A minibinder against a Bacteroidales thioesterase superfamily protein

The target is a thioesterase superfamily protein from Bacteroidales, possibly a single domain of it. Its site combines an exposed strand edge, a neighboring helix and nearby loops.

Target sequence: MKQPIKYQYGLTLKVRDYECDLQGVVNNSNYQCYMEHTRHEFWLALGDSFAEMHEEGLDLFVYKVSITYHRSLRSGDTFHTALRARREGAKLIFDQVIVRSDGVKCASGVIEAVAVQNGRTTRGECFDGIMARAEAYSESHPYDLTIL

Starting binder, 90 residues: GPEESYIVVNASDGSPVQVLLEKGKVKGILAYEDGRYVFREPTKRDLEDSLRNQKKLERAINEDSPAFREMKRELREAMKIVEREIRRMQ

At the start, the binder's first strand pairs with the target's backbone at Tyr63, Val65 and Ile67. The rest of its sheet lies against the target helix, while its own helices cover target Phe61, Tyr63 and the loop around Thr121. Every structure and effect described here comes from computational prediction, and none is measured.

With phenylalanine 39 to tyrosine, predicted binding is unaffected. Either ring, on the binder's fourth strand, rests against target Ser29, and the added hydroxyl finds no evident partner. The starting design remains the running best.

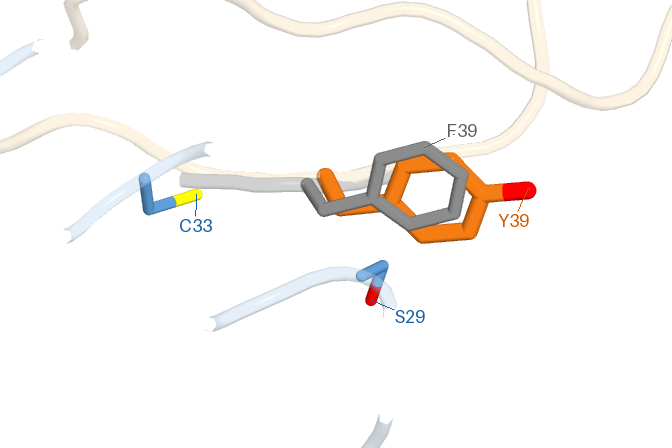
Phenylalanine 39 to tyrosine beside target Ser29 and Cys33, with the old side chain gray, the new one orange and target residues blue. The close-ups each come from a single predicted structure, whose polar contacts are dashed; only those that persist from model to model count as bonds in the text.

Combining glutamate 4 to valine, asparagine 10 to phenylalanine and methionine 71 to phenylalanine seems to leave predicted affinity intact. On the binder's second helix, Phe71 keeps methionine's contacts with target Tyr63 and Val114 and adds Phe61. On the first strand, Val4 gives up target Ile67 and Tyr69, and Phe10 finds no lasting contact. The binder shifts, so that its Glu3 and Ser5 pair with the target strand while its Ala60 leaves the target loop. Gains and losses may cancel, and the edits are dropped.

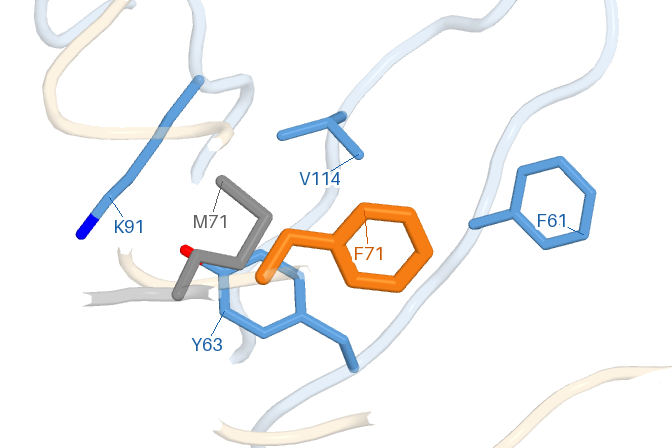
Methionine 71 to phenylalanine among target Phe61, Tyr63, Lys91 and Val114.

The binder with phenylalanine 68 to isoleucine is predicted to underperform the running best. The ring reaches from the second helix to target Ala90 and Thr121, whereas isoleucine holds no consistent contact. The shorter, branched side chain probably cannot span the gap.

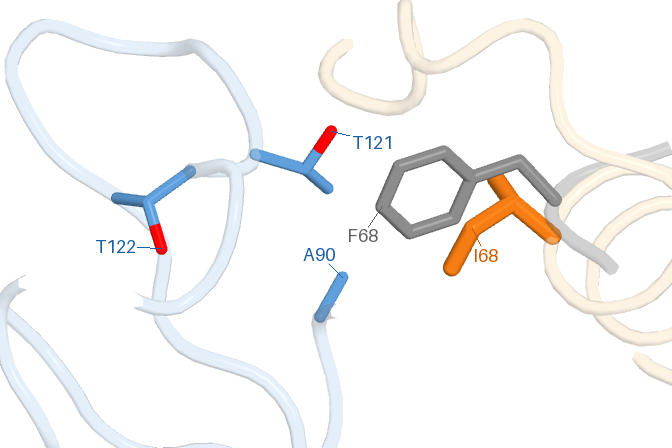
Phenylalanine 68 to isoleucine near target Ala90, Thr121 and Thr122.

The variant with leucine 20 to threonine, arginine 36 to leucine and alanine 60 to leucine loses predicted affinity. On the binder's second strand, Thr20 trades packing against target Gln32 for a hydrogen bond. On the fourth, Leu36 only grazes target Tyr18, where arginine lies against the ring. On the first helix, Leu60 retains target Val116 and a hydrogen bond to Thr121 but meets Gly119 in place of Arg120. Lost packing is a plausible cost, though no single edit can be blamed.

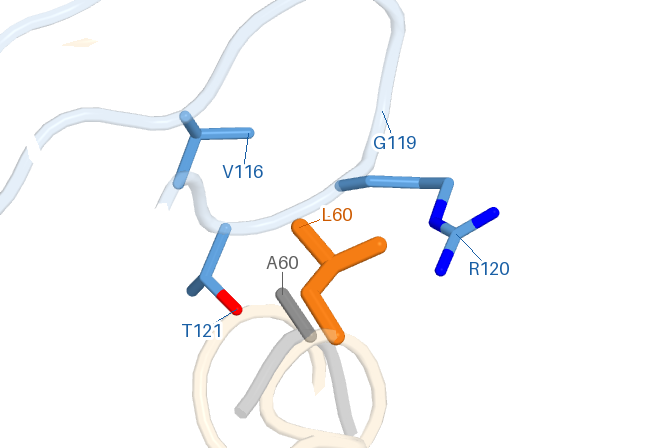
Alanine 60 to leucine beside target Val116, Gly119, Arg120 and Thr121.

When it comes to glutamate 74 to aspartate, modelled binding stays where it was. Shortening this second-helix side chain breaks its salt bridge with target Lys64, which suggests that the bridge contributes little here.

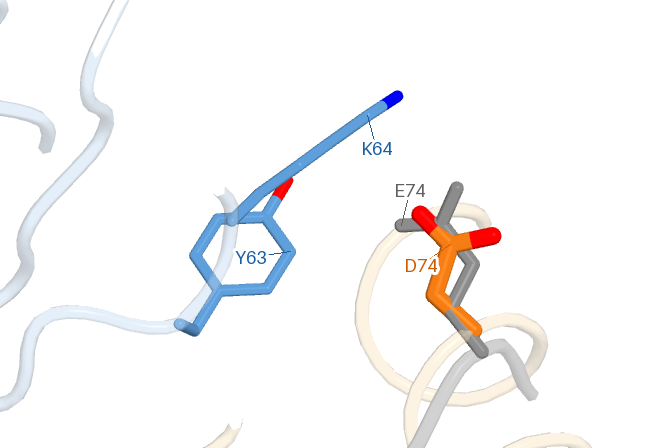
Glutamate 74 to aspartate near target Tyr63 and Lys64.

With asparagine 62 to histidine, predicted binding is better. In the loop between the binder's helices, asparagine only brushes target Thr121, while histidine settles against Arg120, perhaps because a flat ring suits the arginine's broad surface. Binder Val9 also gains a backbone hydrogen bond with target Val62, although binder Ile61 leaves target Thr121. This variant becomes the running best.

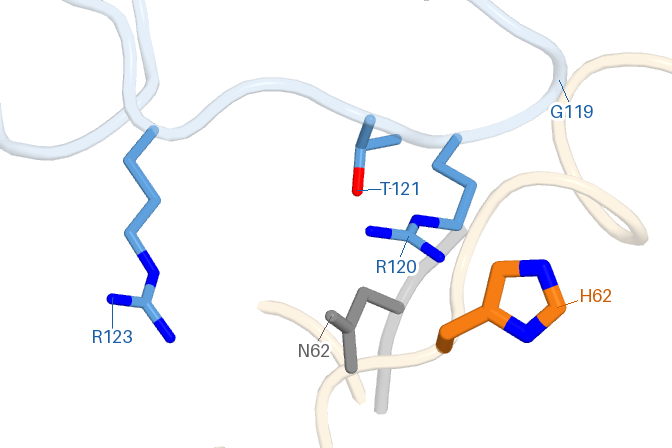
Asparagine 62 to histidine beside target Gly119, Arg120, Thr121 and Arg123.

Glutamate 4 to lysine appears to leave computed affinity intact. In the running best, binder Glu4 now only skims target Val65 and Ser66. Lysine restores the backbone pairing with target Ile67 and the packing against Tyr69, but these bring no evident benefit, and glutamate stays.

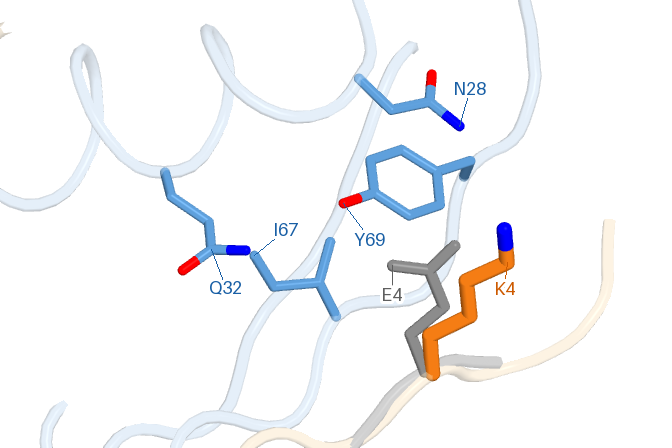
Glutamate 4 to lysine near target Asn28, Gln32, Ile67 and Tyr69.

The binder with isoleucine 7 to methionine is expected to match the running best. Both side chains make only glancing contact from the first strand to target Tyr63. Elsewhere, binder Ser12 reaches target His54 and binder Tyr37 hydrogen bonds to target His40, without changing the outcome.

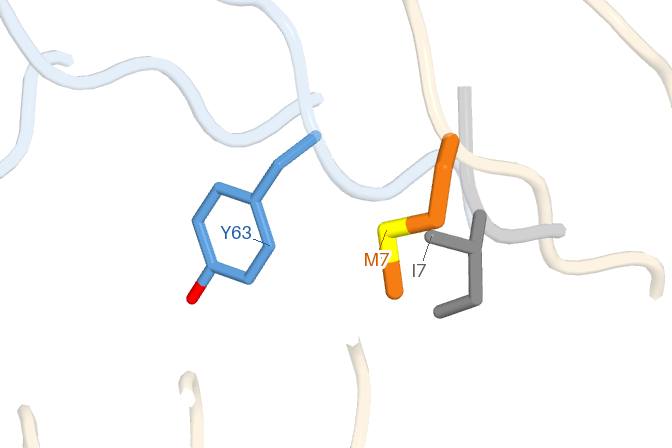
Isoleucine 7 to methionine beside target Tyr63.

The variant with leucine 20 to phenylalanine, lysine 56 to arginine and glutamate 70 to lysine gains predicted affinity. Binder Phe20 keeps target Gln32 and extends to Val65, bridging the target's helix and strand. On the binder's first helix, Arg56 preserves the salt bridge with target Asp59, though here it lacks lysine's packing against Phe61. On the second, Lys70 replaces a residue with no regular contact and puts a positive charge near target Lys64, normally a liability. The added hydrophobic contact at position 20 is a plausible explanation, but it is never tested alone. All three edits are carried forward.

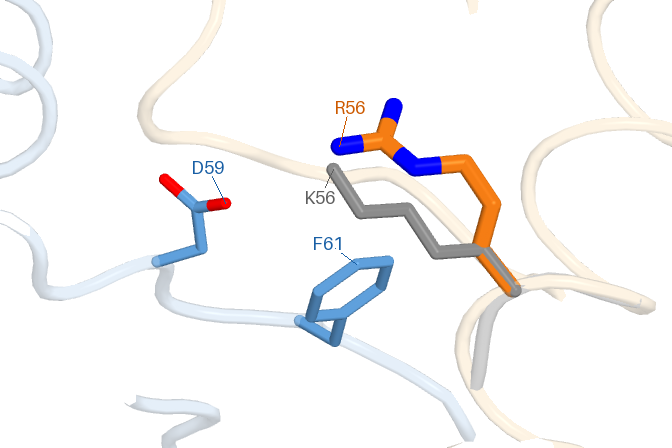
Lysine 56 to arginine beside target Asp59 and Phe61.

As for arginine 36 to glutamate, predicted binding holds level. Packing against target Tyr18 gives way to a hydrogen bond with it and a salt bridge with target Arg16. The exchange appears even, and arginine is retained.

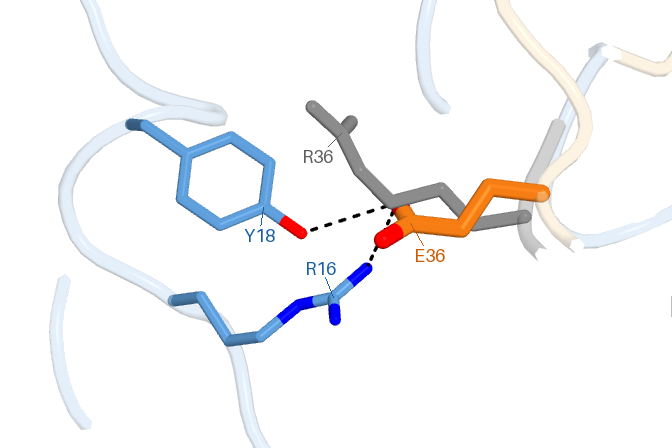
Arginine 36 to glutamate beside target Arg16 and Tyr18.

With proline 2 to arginine, modelled binding is unaffected. Proline makes scant contact with target Ile67 and Thr68, while arginine lies against Thr68. A contact so near the binder's terminus may be too mobile to matter.

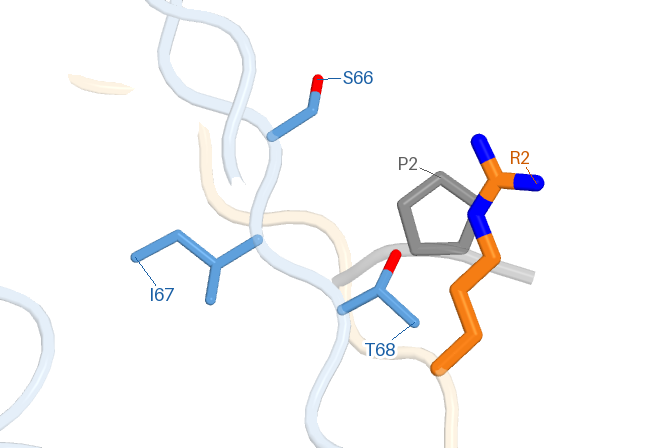
Proline 2 to arginine near target Ser66, Ile67 and Thr68.

Glutamate 4 to histidine seems to preserve predicted affinity. Like lysine, histidine turns a marginal contact into backbone pairing with target Ile67 and packing against Tyr69. The position appears tolerant of quite different side chains, and the running best is unchanged.

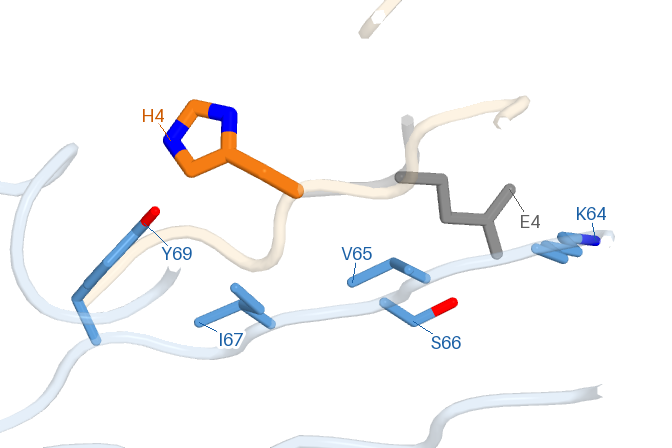
Glutamate 4 to histidine along target Lys64, Val65, Ser66, Ile67 and Tyr69.

The binder with leucine 30 to tyrosine, phenylalanine 39 to tyrosine and leucine 57 to glutamine is predicted to fall far below the running best. It cannot be placed reliably on the target, so its new contacts are unknown. In the running best, Leu30 on the third strand fits against target Gln32, Cys33 and Glu36, and Leu57 on the first helix covers target Phe61 and Val114. Since the edit at 39 is neutral alone in the starting design, suspicion falls on the other two. Tyrosine may crowd the target helix, and glutamine may put a polar group on a hydrophobic patch.

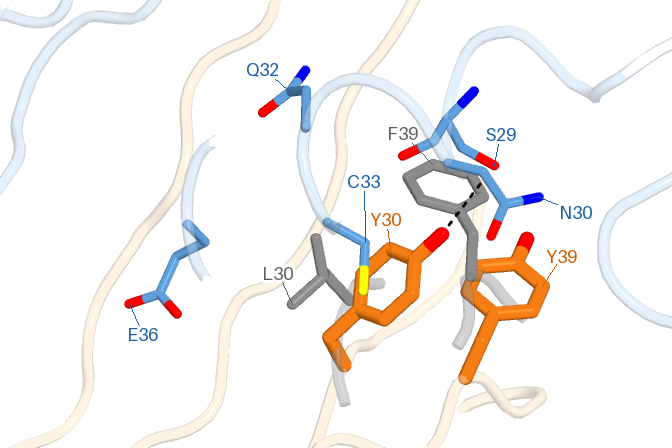
Leucine 30 to tyrosine and phenylalanine 39 to tyrosine, with target Ser29, Gln32, Cys33 and Glu36.

The asparagine 10 to serine variant gains predicted affinity. Asparagine leans on target Phe61, whereas serine forms a backbone hydrogen bond with target Val62. Because that bond joins main chains, the smaller side chain probably helps indirectly, by letting the first strand settle against the target's edge. Serine joins the running best.

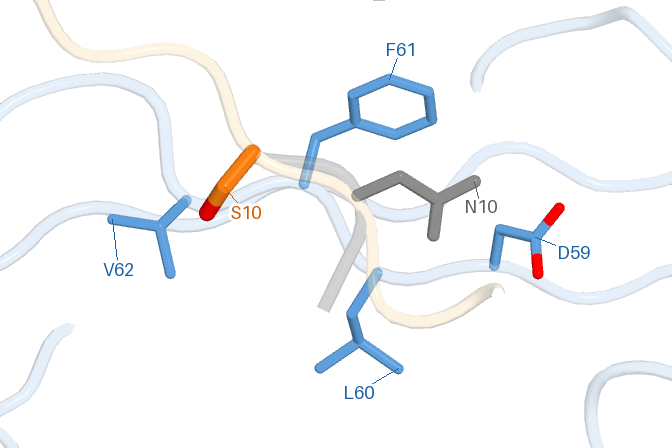
Asparagine 10 to serine beside target Asp59, Leu60, Phe61 and Val62.

When it comes to alanine 11 to glutamate, computed binding gets worse. Alanine, at the end of the first strand, sits against target Phe61, while glutamate scarcely reaches Leu60. The bond from binder Ser10 to target Val62 disappears, as do binder Glu4's hydrogen bond to target Tyr69 and binder Ile7's packing against target Tyr63. A larger, charged group beside the aromatic ring seems to unsettle the strand along its length.

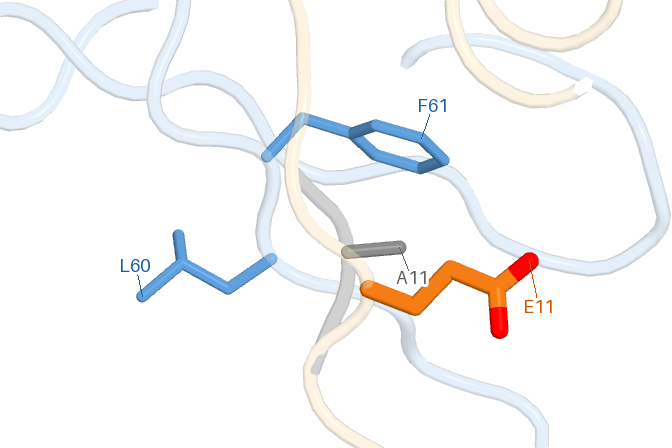
Alanine 11 to glutamate beside target Leu60 and Phe61.

With valine 8 to tyrosine, tyrosine 37 to valine and phenylalanine 39 to glutamine, predicted binding is worse. Binder Tyr8 keeps valine's strand pairing and contact with target Val65, adding Val62 and a hydrogen bond to target Arg39. On the fourth strand, Val37 still meets the target helix but loses His40, which binder Tyr32 picks up, and binder Gln39 stays against target Ser29. Binder Phe20 loses target Val65, and the same Glu4 and Ile7 contacts vanish as in the previous variant. Crowding at position 8 or reduced aromatic cover of the helix could be responsible, but these edits are not separated.

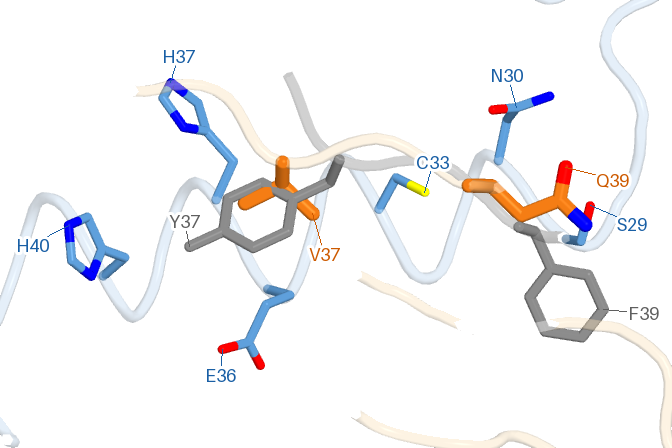
Tyrosine 37 to valine and phenylalanine 39 to glutamine near target Ser29, Cys33, Glu36, His37 and His40.

The best design overall carries asparagine 10 to serine, leucine 20 to phenylalanine, lysine 56 to arginine, asparagine 62 to histidine and glutamate 70 to lysine. Its predicted binding is far better than that of the starting design, and its interface is modelled with confidence.

Final binder: GPEESYIVVSASDGSPVQVFLEKGKVKGILAYEDGRYVFREPTKRDLEDSLRNQKRLERAIHEDSPAFRKMKRELREAMKIVEREIRRMQ

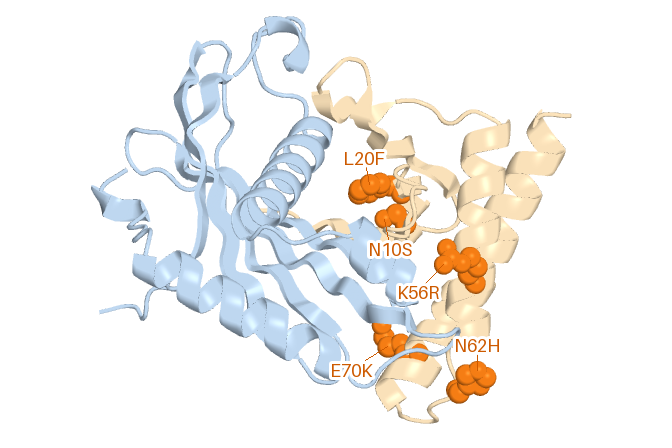
The final complex, with the target pale blue, the binder pale orange and side chains that differ from the start as orange spheres.

The predictions favor a binder whose first strand and flanking loops pair with the target's backbone from Leu60 to Tyr69, with small residues, serine and alanine, at binder positions 10 and 11. They also favor rings that reach the target's loops: histidine at 62 against target Arg120, and phenylalanine at 68 against target Ala90 and Thr121. Single edits support each of these four choices. Combined edits suggest, less firmly, keeping binder Val8, Phe20, Leu30, Tyr37, Leu57 and Ala60 for close, largely hydrophobic packing.

Binder positions 2, 4, 7, 36, 39 and 74 tolerate the single edits tried, and the extra contacts some of them make bring no predicted gain. The changes to avoid are a long, charged side chain at 11, a shorter one at 68, and the combination of more bulk at 30 with a polar residue at 57.